# Reading a minibinder's interface with MntR

The binder covers a patch of the transcriptional regulator MntR where helices meet loops. This surface offers aliphatic and aromatic side chains for packing, exposed backbone for hydrogen bonds, and several charged groups.

Target sequence: MTQKTPEISSSSLVSQASEGADSTAGSQAERFESVRRAHQSEMAEDYVELIAELIVEHGEARPVEIAERLGVSQPTVTKNLARLKRDGLVIHAPYRSVFLTDEGKALAEICRKRHRIVVNFLKALGIKESIAEHDAEGIEHHVSKETLAAFESFTQSPSKP

Starting minibinder, 63 residues: SLSSEYLLRIADIYMRAYKDAVAARAAVEAGESDIPEDDLYTLEELEALKRIAQYYYYLYYNQ

Predicted starting complex, target first:
Amino acid sequence: MTQKTPEISSSSLVSQASEGADSTAGSQAERFESVRRAHQSEMAEDYVELIAELIVEHGEARPVEIAERLGVSQPTVTKNLARLKRDGLVIHAPYRSVFLTDEGKALAEICRKRHRIVVNFLKALGIKESIAEHDAEGIEHHVSKETLAAFESFTQSPSKP
Amino acid sequence: SLSSEYLLRIADIYMRAYKDAVAARAAVEAGESDIPEDDLYTLEELEALKRIAQYYYYLYYNQ
């Protein structure tokens, strides 16, 4: 079920401040931190999506299989799984398969839904399914909620001038 | 969409992981294994495995 939009209180307020609308990305340090956070988010999304897929396909998600599927070294997988564990997204210990936490499963579902929205939009533009699937993987991590909403709205109006 | 087979399969996978993790701790306590504490699932992780399994069983039986 989709969540309703935020509700505004009906109480009498002094709410003329617009501080939340102004950009806070003016400093160079904030820009670098934003880029770094985006790369960590993309990594987390790729891992949880793959882990969810492997569990369905094979009944387990092993670090060796993750390394093979992502085309990265096993030490890289080990480091990333440790970070994802600290972030509360995965359940993992040495010599055991990887599982998702509740938060990890929720993120994987969000990513799966976003993937479908992007693919459907690309197909509505006339892109073949196989190409749309590939291209969606490359861009979906960087699409804002506003852009996703526009993609979805466009796809629901297939008759184009 | 989530089929009944999918729900039950996921529930069983998580429950087996939980049971295996409990057995690993029991083996360490019995001196039958020397897995370090850092290599075992934490209490929170054990509870998460069980909770997720129970949730998928709930979905399976209430669909």

All structures and outcomes here come from computational prediction, with no assay behind them. Each variant is made from, and compared with, the reference: the best design so far, initially the starting sequence. MntR residues are marked as the target's; all others belong to the binder.

## The two helices and the connecting loop

Q: What does Y14R/R51M do to the complex?

A: It is predicted to destabilize it. In the reference, Y14 on helix 1 lies against target F99 and hydrogen-bonds to the backbone of target L100, while R51 on helix 2 forms a salt bridge with target D102. The variant cannot be placed reliably, and neither replacement can be blamed alone.

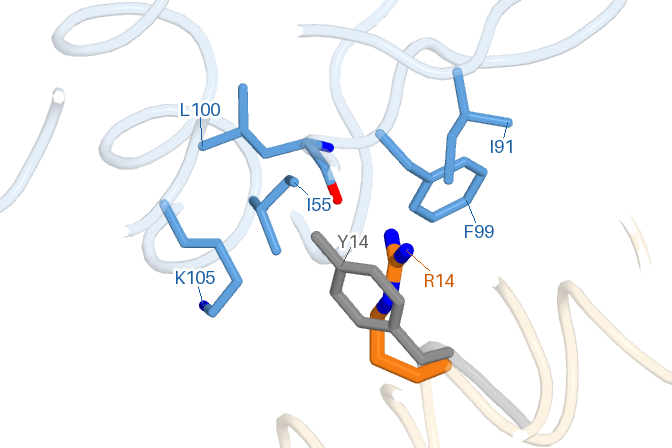
Y14R overlaid on the reference pose, with the old side chain gray, the new one orange, and target residues including F99 and L100 blue. In every panel, a dashed line is a polar contact in that particular model; the text follows the consensus of the predictions, so the two can differ.

Q: How does I52V, on helix 2, fare?

A: It is predicted to be harmless, though no improvement, so I52 stays. Isoleucine touches target T101, D102 and K105, whereas the shorter valine reaches only target D102. The extra reach appears dispensable.

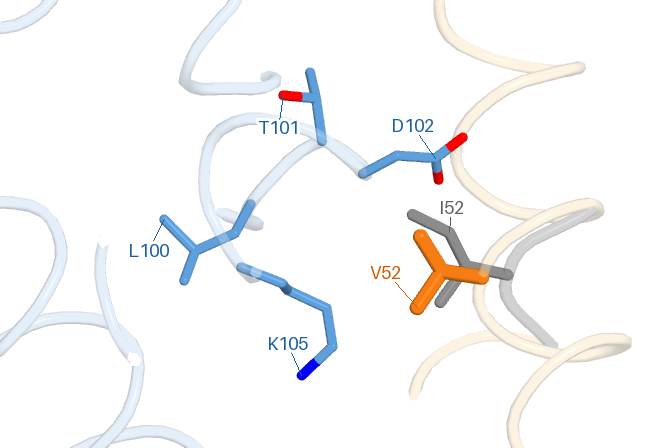
I52V beside target T101, D102 and K105.

Q: What follows from A17V/Y41W?

A: Predicted affinity falls sharply, and no dependable pose emerges. A17 on helix 1 rests against target F99. The loop residue Y41 contacts target I91, H92, A93 and R96 and hydrogen-bonds to the backbone of target S97. Both replacements add bulk, and tryptophan lacks tyrosine's hydroxyl, so either could spoil the fit.

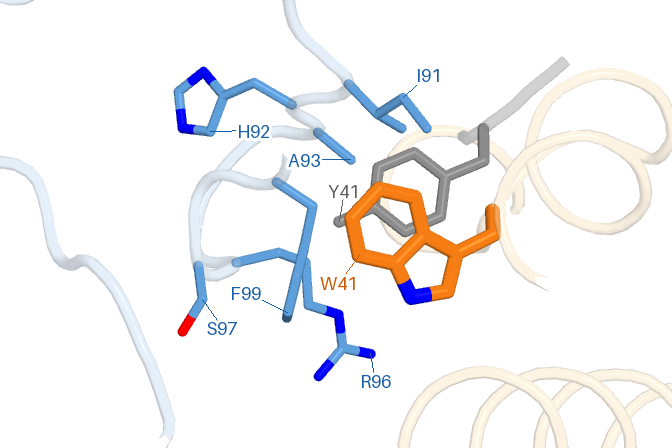
Y41W among target I91, H92, A93, R96 and S97.

Q: How does L40Y/L49A compare with the reference?

A: It is predicted to bind worse, with its placement uncertain. L40 in the loop only grazes target A93, but L49 on helix 2 makes hydrophobic contact with target I91 and F99. Alanine may leave a gap there, although the new tyrosine could also contribute.

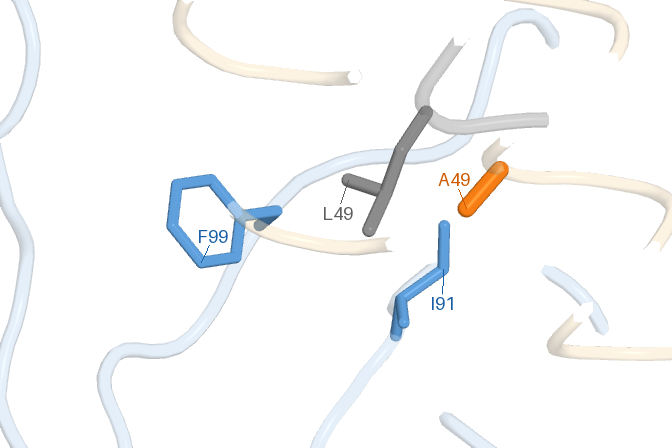
L49A facing target I91 and F99.

Q: What is the effect of Y6F, on helix 1?

A: The replacement is predicted to be harmful. Y6 hardly reaches target V56, and the variant has no trustworthy pose. These contacts do not explain why losing the hydroxyl matters.

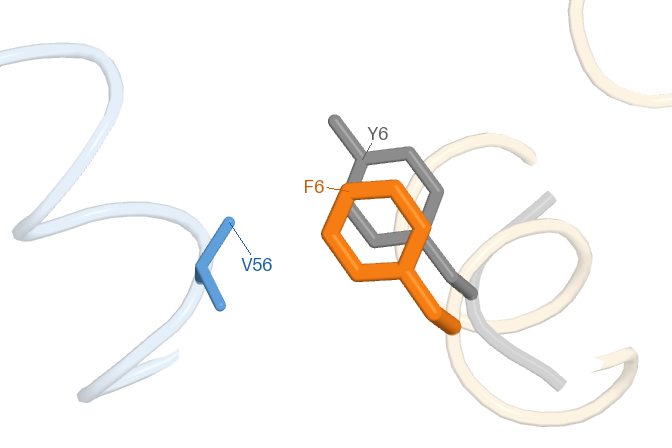
Y6F near target V56.

Q: What happens with D20Y/Y41T?

A: Predicted affinity falls, and the binder's position becomes unclear. D20 on helix 1 only brushes target R96. Threonine is probably too short to reproduce Y41's broad packing and its bond to target S97, but this pair does not isolate that loss.

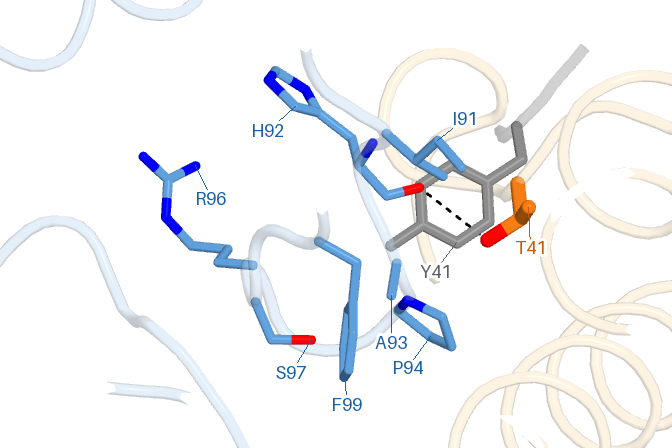
Y41T with target I91, H92, A93, R96 and S97.

Q: Where does Y14M/D39L stand?

A: This pair is predicted to destabilize the complex. Methionine lacks the ring and hydroxyl that Y14 presents to target F99 and L100. Leucine removes a charge from the loop, where D39 skims target A93, P94 and Y95. The new contacts cannot be read with confidence.

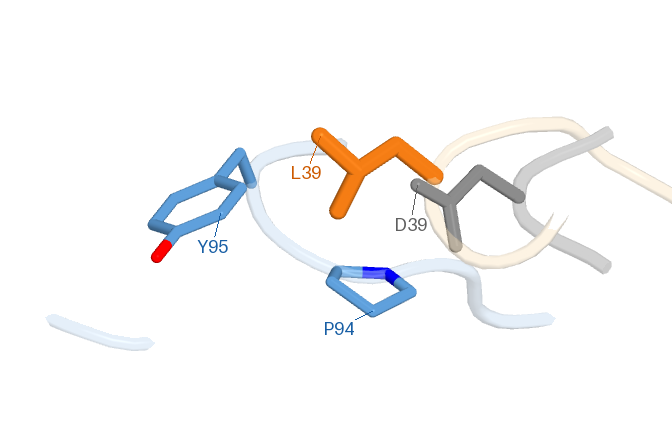
D39L beside target P94 and Y95.

Q: And Y14M by itself?

A: It is predicted to bind far worse. No reliable pose remains, but the single replacement suggests that a flexible hydrophobic chain cannot substitute for a tyrosine that both meets target F99 and bonds to the backbone of target L100. Why adding D39L softens the loss is unexplained.

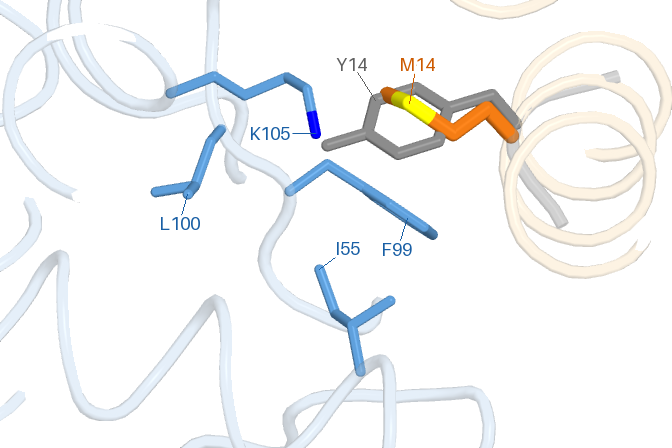
Y14M overlaid on the reference pose, near target I55, F99 and L100.

Q: What does A17M do?

A: Predicted affinity falls steeply, leaving no convincing placement. Alanine's methyl group already touches target F99, so a longer side chain probably crowds it. That reading also fits A17V/Y41W.

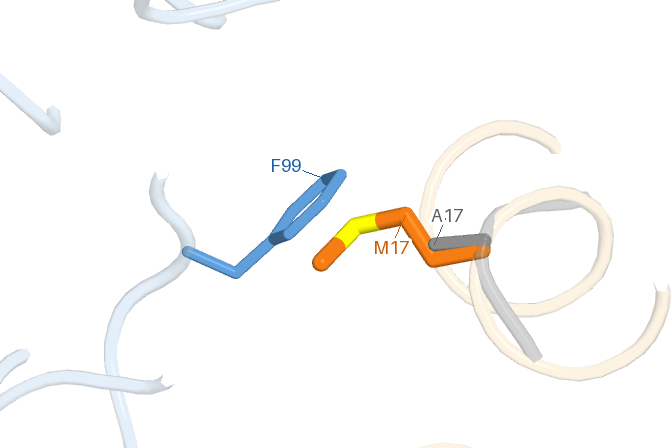
A17M overlaid on the reference pose, next to target F99.

## Acidic loop residues and helical contacts

Q: Does D38E change anything?

A: Predicted affinity stays about level, and D38 is retained. Either acid makes only glancing contact with target P94, so the extra methylene seems to find nothing useful.

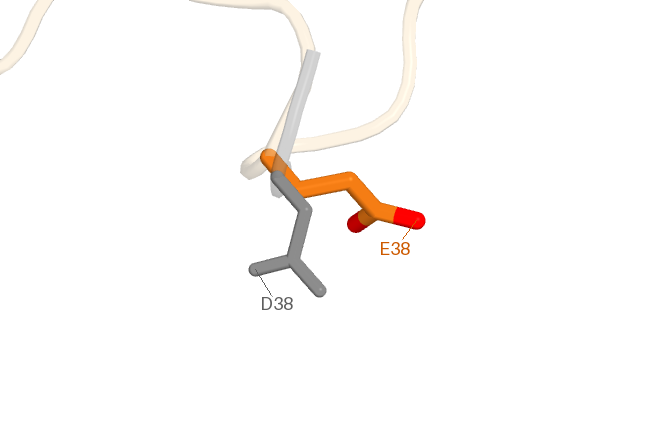
D38E, with no target residue close enough to draw.

Q: How does Y6E/D39E fare?

A: It is predicted to stabilize the complex and becomes the reference. E6 settles against target V56, which tyrosine only grazed. E39 lies against target P94 and Y95, and its backbone hydrogen-bonds to target R96, perhaps because the longer side chain seats the loop better. Meanwhile, I13 loses contact with target I55. Either replacement, or both, could supply the gain.

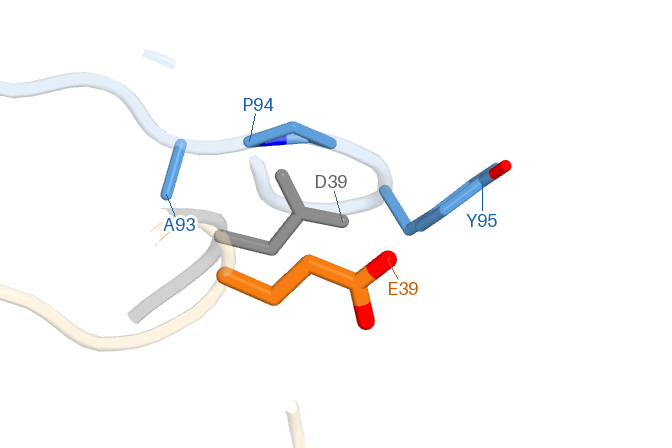
D39E alongside target A93, P94 and Y95.

Q: What comes of Y41E/R51M?

A: The variant is predicted to bind worse. E41 forms a salt bridge with target R96 but gives up tyrosine's contacts with target I91, H92, A93 and S97. M51 cannot pair with target D102, and E39 loses its contact with target Y95 and its backbone bond to target R96. The new charge pair apparently cannot offset these losses.

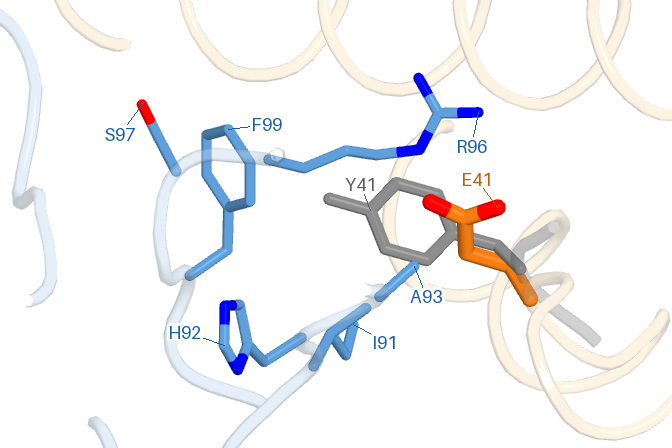
Y41E amid target I91, H92, A93, R96 and S97.

## The helical faces and their surroundings

Q: What does I10F/E45Y do?

A: It is predicted to be very harmful, and the pose is unresolved. I10 on helix 1 contacts target I55, while E45 on helix 2 touches target I91 and forms a salt bridge with target K85. Crowding by either ring, or loss of the charge, could be responsible.

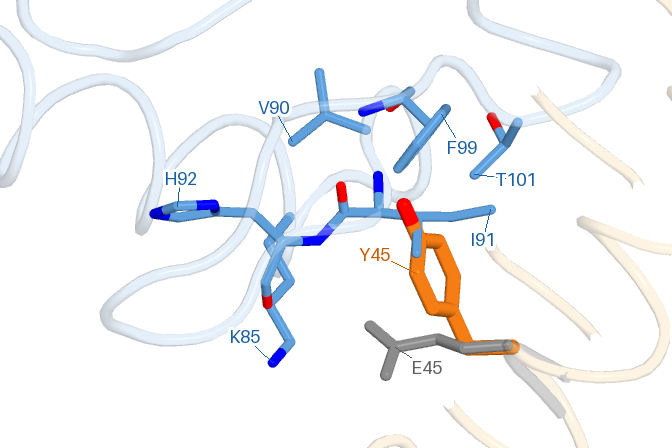
E45Y overlaid on the reference pose, near target K85 and I91.

Q: How does R51K compare?

A: Predicted affinity falls. Arginine rests against target D102 and forms a salt bridge with it, whereas lysine holds no lasting contact. Positive charge alone seems insufficient; arginine's reach and broad guanidinium group probably matter.

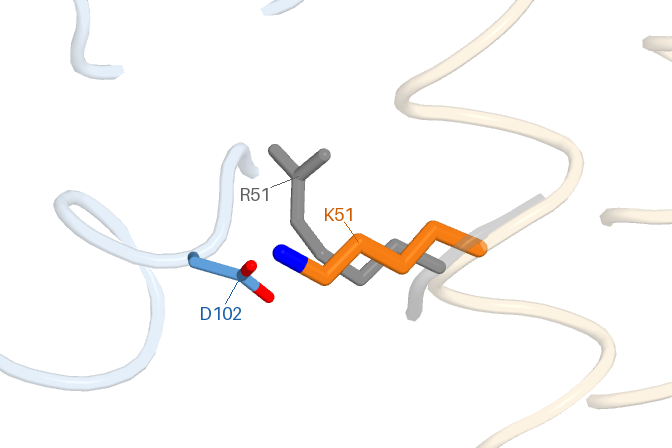
R51K opposite target D102.

Q: What is the result of E45D/Y55E, both on helix 2?

A: Predicted affinity rises, and both replacements join the reference. The shorter D45 keeps the salt bridge with target K85 and the contact with target I91, which A48 now also touches. Position 55 trades packing against target K105 for a negative charge near target D102, normally unfavorable. A closer fit around D45 might compensate, but the contacts do not settle the cause.

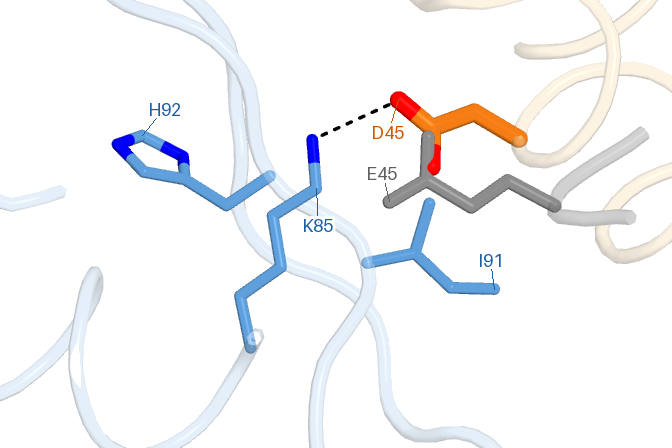
E45D with target K85, I91 and H92.

Q: What happens with I13M, on helix 1?

A: It is predicted to be neutral and is not carried forward. Methionine keeps isoleucine's contact with target G59 and exchanges target F99 for target E60, while E6 gains packing against target V56. These shifts appear to balance.

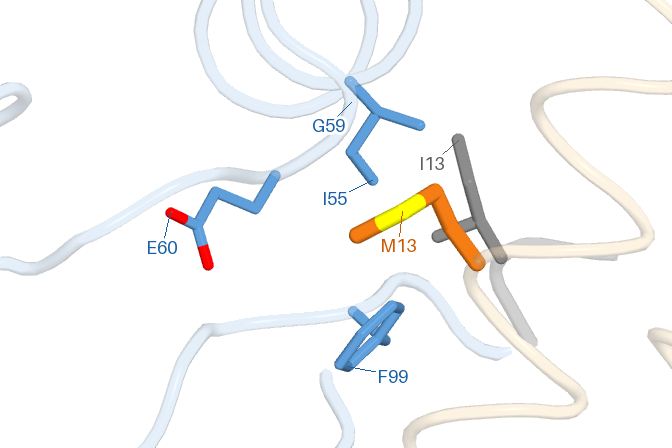
I13M near target I55, G59, E60 and F99.

Q: How does I10R/Y41W fare?

A: It is predicted to destabilize the complex greatly, with no secure placement. Arginine brings a long, charged chain to where I10 lightly touches the hydrophobic target I55 and V56. Tryptophan may disrupt Y41's packing and its bond to target S97. Both variants containing Y41W do very poorly, though neither isolates it.

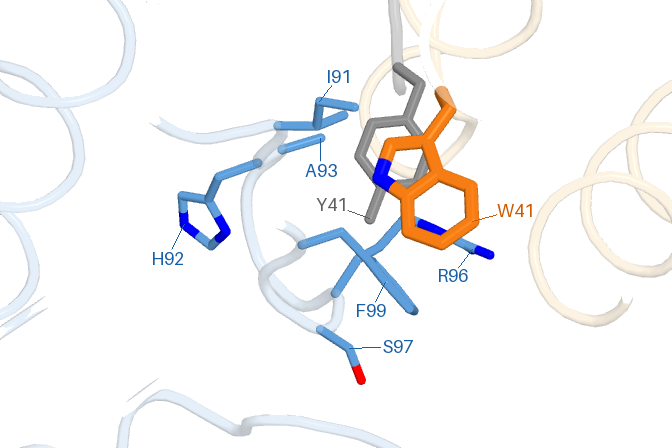
Y41W beside target I91, R96, S97 and F99.

Q: What is the effect of I13G?

A: This variant is predicted to bind far better and becomes the reference. Glycine only skims target G59 and F99, which isoleucine lay against. However, R9 now meets target H58 and G59, and E6 meets target V56, although A48 leaves target I91. Glycine usually costs helix stability, but removing the side chain may let helix 1 approach more closely than isoleucine or methionine allows.

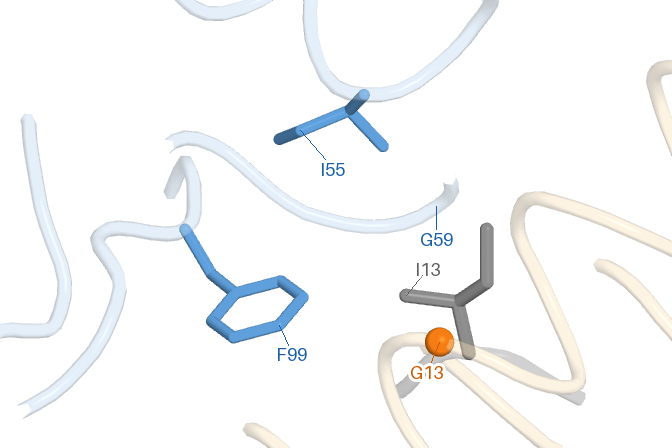
I13G facing target I55, G59 and F99.

## The whole interface

The best design overall carries Y6E/I13G/D39E/E45D/Y55E and is predicted to bind far better than the start.

Its sequence: SLSSEELLRIADGYMRAYKDAVAARAAVEAGESDIPEDELYTLEDLEALKRIAQEYYYLYYNQ

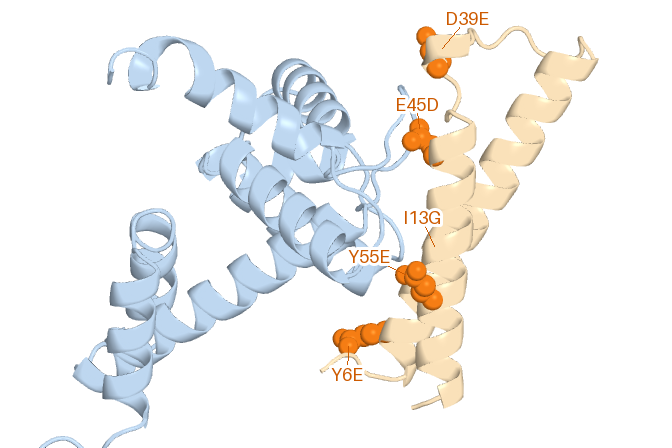
The final complex, with the target pale blue, the binder pale orange, and side chains that differ from the start as orange spheres.

The predictions favor a core built around target I91 and F99. Tyrosines at binder positions 14 and 41 combine packing with hydrogen bonds to the target's backbone, supported by a small A17 and a hydrophobic L49. Single replacements back this reading for Y14 and A17, while the evidence for Y41 and L49 comes from pairs.

Around that core, they favor glycine at 13, with R9 and I10 lying along target I55 to G59, arginine at 51 for target D102, and an acid at 45 for target K85. E6 with E39, and D45 with E55, are favored as pairs. Positions 38 and 52 tolerate the conservative replacements tried.

The predictions argue against methionine at 14 or 17, lysine at 51 and phenylalanine at 6. With less certainty, they also discourage replacing Y41, shrinking L49, enlarging I10 or removing the charge at 45.